A nanobody against the ribonuclease VapC

The target is VapC, a ribonuclease from Actinomycetales bacterium mxb001. Its site is mostly helical, with aromatic and acidic side chains lying close together.

Target sequence: MIVPDVNLLLYAMNYDSDQHEAAWTWWESAQHGPERIGLAWSVITAYIRLTTSPVVMPRPLSVEQATADARSWTESPLTDMLVPGSEHLHVMERLLDEAGNGGELTSDAHLAALAMENAGTVFSTDHDFARFPSIRWVNPLDR

Starting nanobody: DVQLVESGGGLVQPGGSLRLSCAASESILKYYHMAWYRQGPGEQRELVAVIRTNGITHYADSVKGRFTISRDNAKNMVYLLMSNLRPEDTAVYYCNRLYGEPWGQGTQVTVSS

Predicted starting complex, target first:
């Protein structure tokens, strides 16, 4: 199962990004299977927030445009929307303990825990995922 | 249920042009990125072109510079203008929402001398 972080989705949909072509190619290829895609609602809400923010984006999307992007992913037949299991907090606690810190890693640990609960791999350009040795993490844009 | 009906396929010589049309049964184009896909004989279906709700387009490398996707939301239409057609463009062409299902019947494009 492919569990994408928001940074890859931001690159894939922003044609002005230096990483756009690589991220689009990877994300489009992932949409054809055979692996299923696991989407976290935390990732989708972050995508909509960041892309519609004039503080973050020089040319922010409208809500309609940002939700059309998200809709193409959430309504895909390959997509599973990930929901925390009953042990989710215990899995997060173990991951944060492995990293030796909380703080800014807390949202990364949530996504990592969702991936672990679903036998998934986190796909992200954020090297902080290397701080969780128990998870599978890939940067698909690494050469 | 929203239905998408492809038309405009046919037999054409190499270097020729065709315009494919996709008619939607409802006013959906405002909410969905739209795409053309194709499936050649014995091949898997591949993405050809995308048009996002904001008008941004994306093309497969094999068709870039030869094909143009467009949309007319008022008419509930998506188009694919194909120019400088090659024998390898021979396929059944499908219109859909980006990453959507189910698939329609498609429209056959055959490029041969």
């Amino acid at each position: 199962m492919i569990v994408p972080d928001v940074n890859l989705l931001l690159y894939a949909m922003n044609y002005d990004s230096d990483q756009h072509e690589a991220a689009w190619t990877w994300w489009e290829s992932a949409q054809h299977g055979p692996e299923r895609i696991g989407l976290a609602w935390s990732v989708i809400t972050a995508y909509i927030r960041l892309t519609t923010s004039p503080v973050v984006m020089p040319r922010p999307l409208s809500v309609e445009q940002a939700t059309a992007d998200a809709r193409s992913w959430t309504e895909s037949p390959l997509t599973d929307m990930l929901v925390p299991g009953s042990e989710h907090l215990h899995v997060m606690e173990r991951l944060l303990d492995e990293a030796g810190n909380g703080g800014e890693l807390t949202s990364d640990a949530h996504l990592a825990a969702l991936a672990m609960e679903n036998a998934g791999t986190v796909f992200s350009t954020d090297h902080d995922f290397a701080r969780f040795p128990s998870i599978r993490w890939v940067n698909p844009l690494d050469r | 249920d929203v239905q998408l009906v492809e038309s405009g396929g046919g037999l054409v010589q190499p270097g020729g042009s065709l315009r494919l049309s996709c008619a939607a049964s409802e006013s959906i184009l405002k909410y969905y990125h739209m795409a053309w896909y194709r499936q050649g004989p014995g091949e898997q279906r591949e993405l050809v072109a995308v048009i996002r709700t904001n008008g941004i387009t994306h093309y497969a490398d094999s068709v870039k510079g030869r094909f143009t996707i467009s949309r007319d939301n008022a008419k509930n239409m998506v188009y694919l203008l194909m120019s400088n057609l090659r024998p390898e463009d021979t396929a059944v062409y499908y219109c859909n929402r980006l990453y959507g299902e189910p698939w329609g019947q498609g429209t056959q494009v055959t490029v041969s001398s």

Residues are numbered sequentially along each chain, without an antibody numbering scheme. All structures and outcomes here are computed predictions, untested by experiment.

At the start, the binder's CDR1 meets target Ala68, Asp69, Arg71 and Glu75. CDR2 reaches Met13, Tyr15, Trp24, Gln65, Ala68 and Asp69, while CDR3 touches Gln31, Ser72, Glu75 and Pro77. Each round edits the best design so far and is compared with it.

The first round makes Thr53Ser and Asn54Asp in CDR2, and computed binding goes down sharply. Binder Thr53 originally rests against target Ala68, and Asn54 against Gln65, but the variant cannot be placed reliably. Losing a methyl group or adding negative charge near an acidic helix could be responsible. Neither edit is kept.

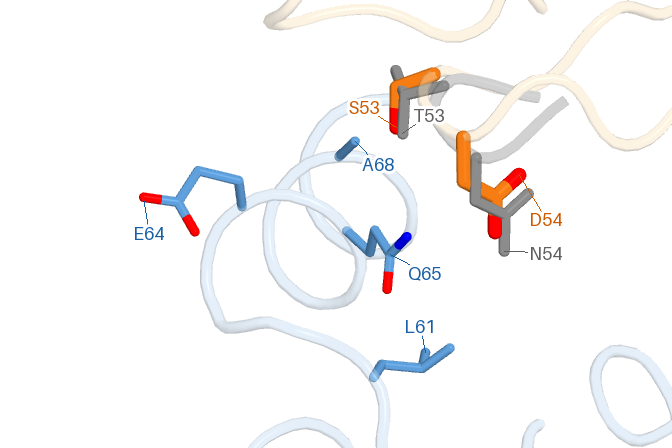
Thr53Ser and Asn54Asp near target Glu64, Gln65 and Ala68, with old side chains gray, new ones orange and target residues blue. Here and below, any dashes link polar atoms that lie close in one sampled model; the discussion ignores those that don't recur across predictions.

Arg97Ser and Tyr99Ile, both in CDR3, are expected to reduce affinity greatly. They remove the binder's Arg97 salt bridge to target Glu75 and the ring lying against Gln31 and Ser72. No dependable binding mode emerges, so the costs cannot be separated, and both are dropped.

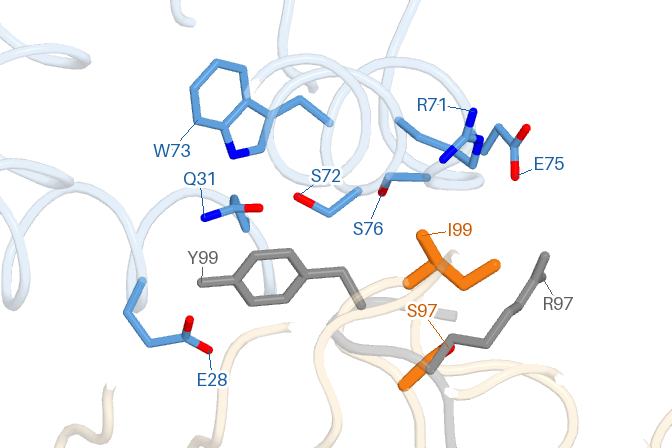
Arg97Ser and Tyr99Ile with target Gln31, Ser72 and Glu75.

The next round combines Ile56Ala in CDR2 with Arg97Asp and underperforms badly in silico. Alanine shortens the side chain that covers target Tyr15, while aspartate puts a like charge in place of Glu75's partner. Repulsion is plausible, though the variant's position is too uncertain to show it. The starting design stays.

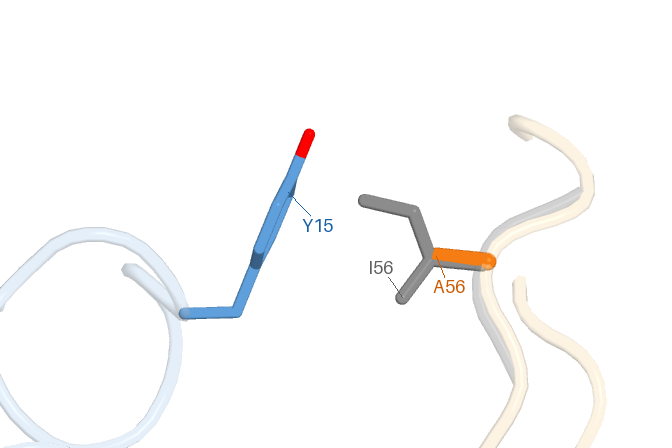
Ile56Ala beside target Tyr15, laid onto the earlier design's pose.

Tyr31Lys in CDR1 and Tyr99Phe together are predicted to boost binding. Binder residue 31 keeps its backbone hydrogen bond to target Arg71 and now also leans against that residue. Phe99 retains the tyrosine's contacts with Gln31 and Ser72 and adds Trp24, Glu28 and Trp73, perhaps because a ring without a hydroxyl settles more easily beside tryptophans. Binder Leu98 also reaches Trp24. The credit cannot be divided, and both edits carry forward.

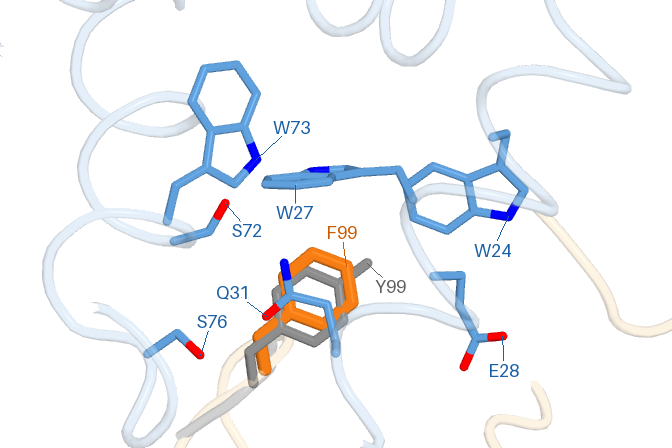
Tyr99Phe among target Trp24, Glu28, Gln31, Ser72 and Trp73.

With Lys31Phe and His33Asn in CDR1, plus Asn54Gly, computed binding goes up. Phe31 preserves the backbone bond to target Arg71, and Asn33, like the histidine, touches Ala68 and hydrogen-bonds to Asp69. Gly54 gives up most contact with Gln65, but binder Thr53 gains a backbone hydrogen bond there, while Val50 meets Trp24 and His58 meets Tyr15. Glycine's flexibility may let CDR2 settle differently. This becomes the best design so far.

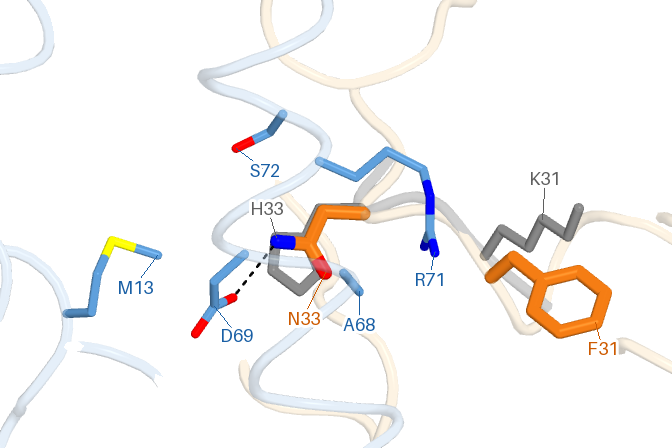
His33Asn and Lys31Phe with target Ala68, Asp69 and Arg71.

Asn33Met with Arg52Ala in CDR2 is predicted to diminish binding severely. Met33 spreads across target Met13, Trp24, Asp69 and Ser72, but loses the hydrogen bond to Asp69. Ala52 is too short to replace the arginine's salt bridge to Asp69 or its hydrogen bond to the Met13 backbone. Broader nonpolar contact apparently cannot compensate for leaving this carboxylate without its partners. Both edits are discarded.

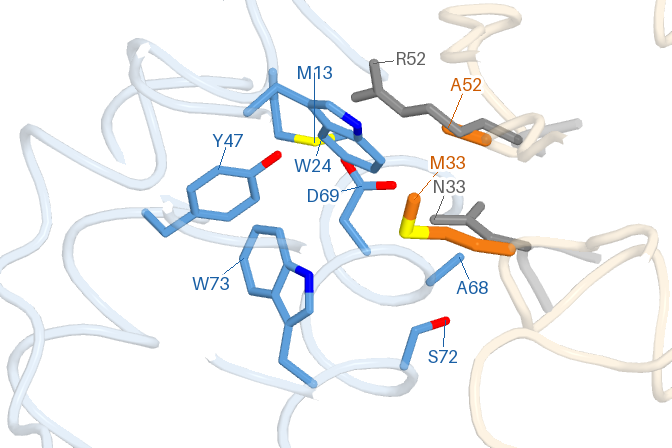
Asn33Met and Arg52Ala with target Met13, Trp24, Asp69 and Ser72.

A round with Thr57Asp in CDR2 and Phe99Tyr leaves predicted affinity about the same. Asp57 loses the threonine's backbone hydrogen bond to target Tyr15. Tyr99 keeps Gln31, Ser72 and Trp73 but releases Trp24 and Glu28. These losses seem to matter little, which suggests that either ring can serve at 99. The best design so far is unchanged.

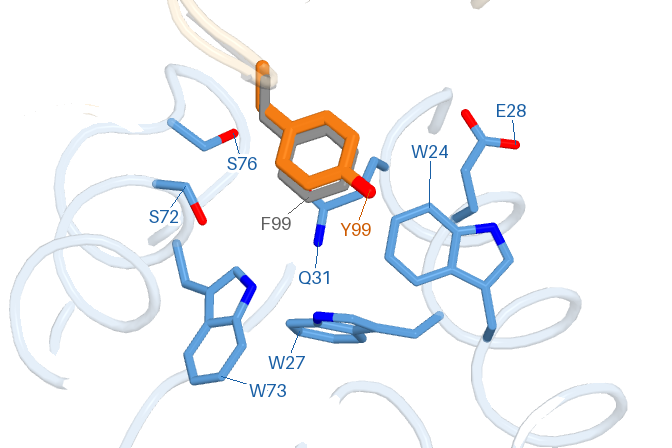
Phe99Tyr near target Trp24, Glu28, Gln31 and Trp73.

Computed binding also holds level with Phe31Met, Gly54Ser and Thr57Glu. Met31 and Glu57 retain the backbone bonds to target Arg71 and Tyr15, respectively, and such bonds need no particular side chain. Ser54 restores contact with Gln65, while binder Thr53 trades its bond to Gln65 for contact with Ala68. The exchanges appear to balance, and none is adopted.

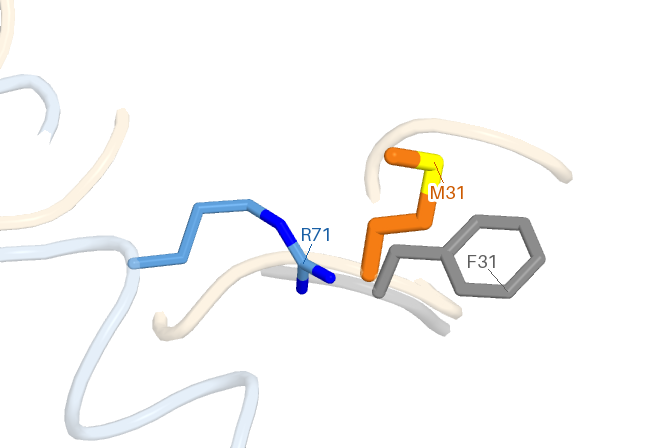
Phe31Met beside target Arg71.

Pairing Gly54Ser with Thr57Val makes no clear difference in silico. Serine again touches target Gln65, while Val57 has no lasting contact with the target and binder His58 lets go of Tyr15. Position 57 thus seems to contribute little. Gly54 and Thr57 remain.

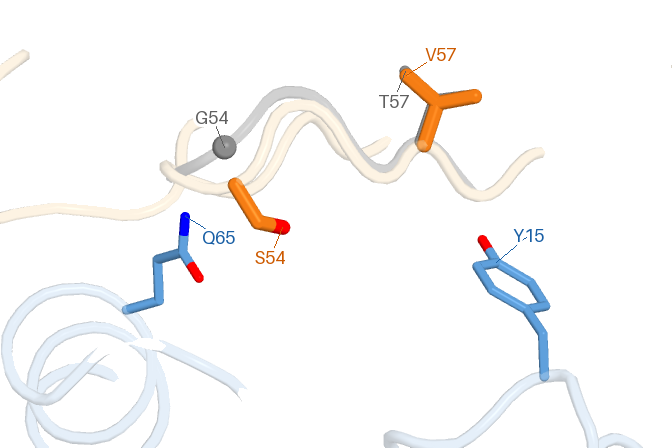
Gly54Ser and Thr57Val near target Tyr15 and Gln65.

Tyr32Arg in CDR1 with Phe99Leu is expected to reduce affinity substantially. Binder Tyr32 lies against target Arg71, so an arginine could bring like charges together. Leucine lacks the flat face that Phe99 offers to Trp24 and Trp73. Both explanations are tentative because the variant finds no convincing placement, and it is set aside.

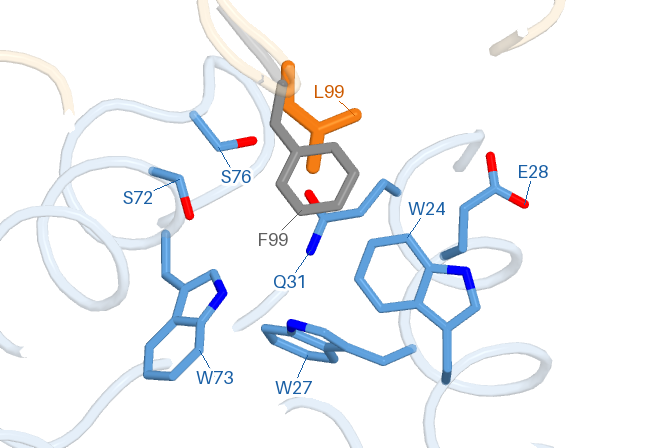
Phe99Leu near target Trp24, Gln31 and Trp73, laid onto the earlier design's pose.

Computed binding falls steeply with Asn33Ile and Arg52Trp. Both binder partners of target Asp69 again give way to largely nonpolar side chains, this time with added bulk at 52. The resulting complex is uncertain, but the outcome fits a need for polar partners at Asp69. Neither edit survives.

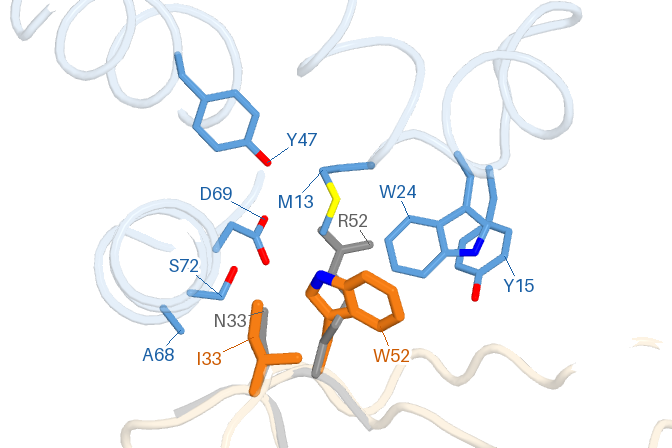
Asn33Ile and Arg52Trp near target Met13 and Asp69, laid onto the earlier design's pose.

The round combining Tyr32Lys and Thr57Leu underperforms by a wide margin in silico. The original residues touch target Arg71 and Tyr15, respectively, and the new contacts cannot be established. Since position 57 has tolerated varied side chains, suspicion falls on exchanging the ring at 32 for a positive charge beside Arg71. The pair is dropped.

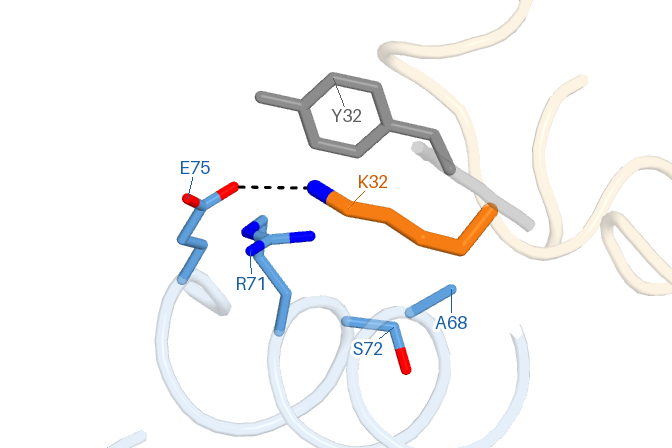
Tyr32Lys near target Arg71 and Glu75.

Thr53Ile and His58Trp, both in CDR2, are expected to enhance affinity. Ile53 keeps the backbone bond to target Gln65 and extends its contact to Glu64 and Ala68. Trp58 gives up the histidine's hydrogen bonds to Tyr15 but lays a larger ring against Tyr15 and Trp24. Binder Tyr32 gains contact with Glu75, while Val50 leaves Trp24. Better nonpolar coverage probably explains the gain, and both edits join the best design so far.

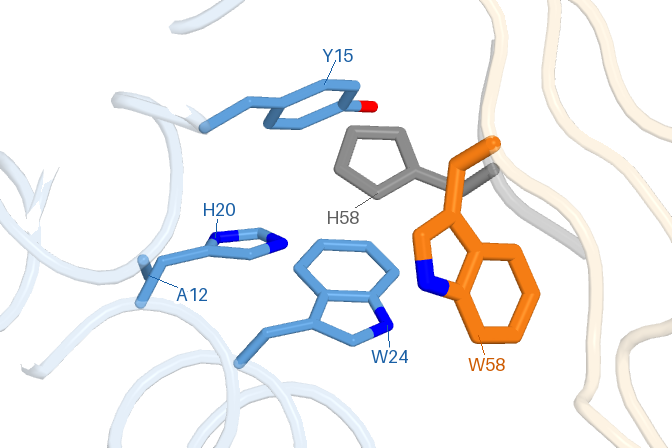
His58Trp with target Tyr15, His20 and Trp24.

Gly54Leu, Ile56Val and Phe99Leu are together predicted to diminish binding markedly. They add bulk beside target Gln65, trim the side chain on Tyr15 and remove the ring next to Trp73. Without a trustworthy complex, none can be singled out, although Phe99Leu has accompanied a large loss before. All are discarded.

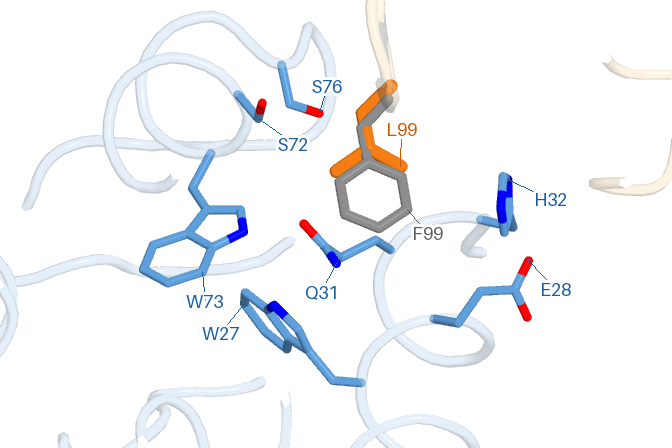
Phe99Leu near target Gln31, Ser72 and Trp73.

With Arg52Val and Ile53Tyr, computed binding goes far down. Valine cannot supply the arginine's bonds to target Asp69 and Met13, and tyrosine may crowd the helix where Ile53 meets Glu64, Gln65 and Ala68. The variant has no well-defined position on the target and is not kept.

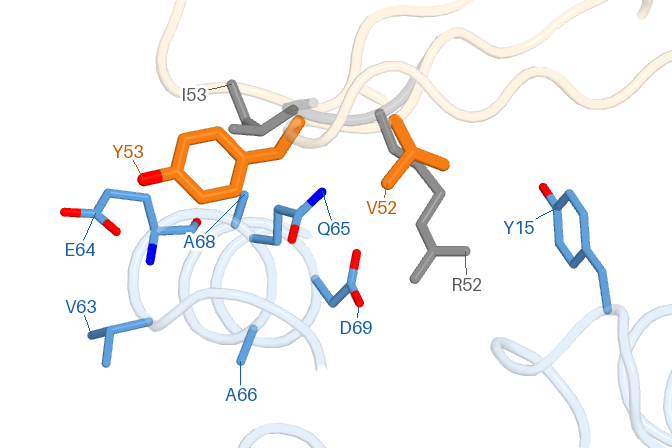
Arg52Val and Ile53Tyr near target Gln65, Ala68 and Asp69, laid onto the earlier design's pose.

The overall best is the design that gained Thr53Ile and His58Trp. It also differs from the start by Tyr31Phe, His33Asn, Asn54Gly and Tyr99Phe. It far outperforms the starting nanobody in silico, and its interface is predicted with confidence.

Final nanobody: DVQLVESGGGLVQPGGSLRLSCAASESILKFYNMAWYRQGPGEQRELVAVIRIGGITWYADSVKGRFTISRDNAKNMVYLLMSNLRPEDTAVYYCNRLFGEPWGQGTQVTVSS

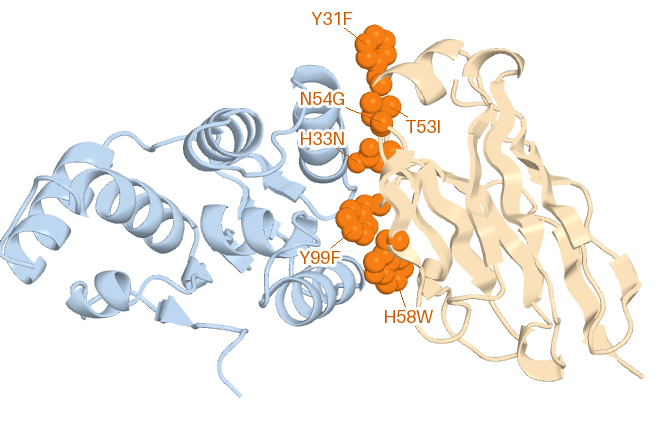
The final complex, with the target pale blue, the binder pale orange and side chains that differ from the start as orange spheres.

For this target, the predictions favor polar anchors flanked by aromatic and aliphatic contacts. Binder Arg52 and a hydrogen-bond donor at 33, such as asparagine, pair with target Asp69, while Arg97 pairs with Glu75. Tyr32 lies against Arg71 and bonds to Glu75. Phenylalanine or tyrosine at 99 suits the surface around Gln31, Ser72 and Trp73. Ile56 and Trp58 cover Tyr15, with the tryptophan also reaching Trp24, and Ile53 fits against Gln65 and Ala68. Positions 31 and 57 accept varied side chains, and 54 takes glycine or serine. Although every edit was tested alongside others, the predictions argue against replacing either arginine, putting a positive charge at 32, using a nonpolar residue at 33 or an aliphatic one at 99, or shortening Ile56.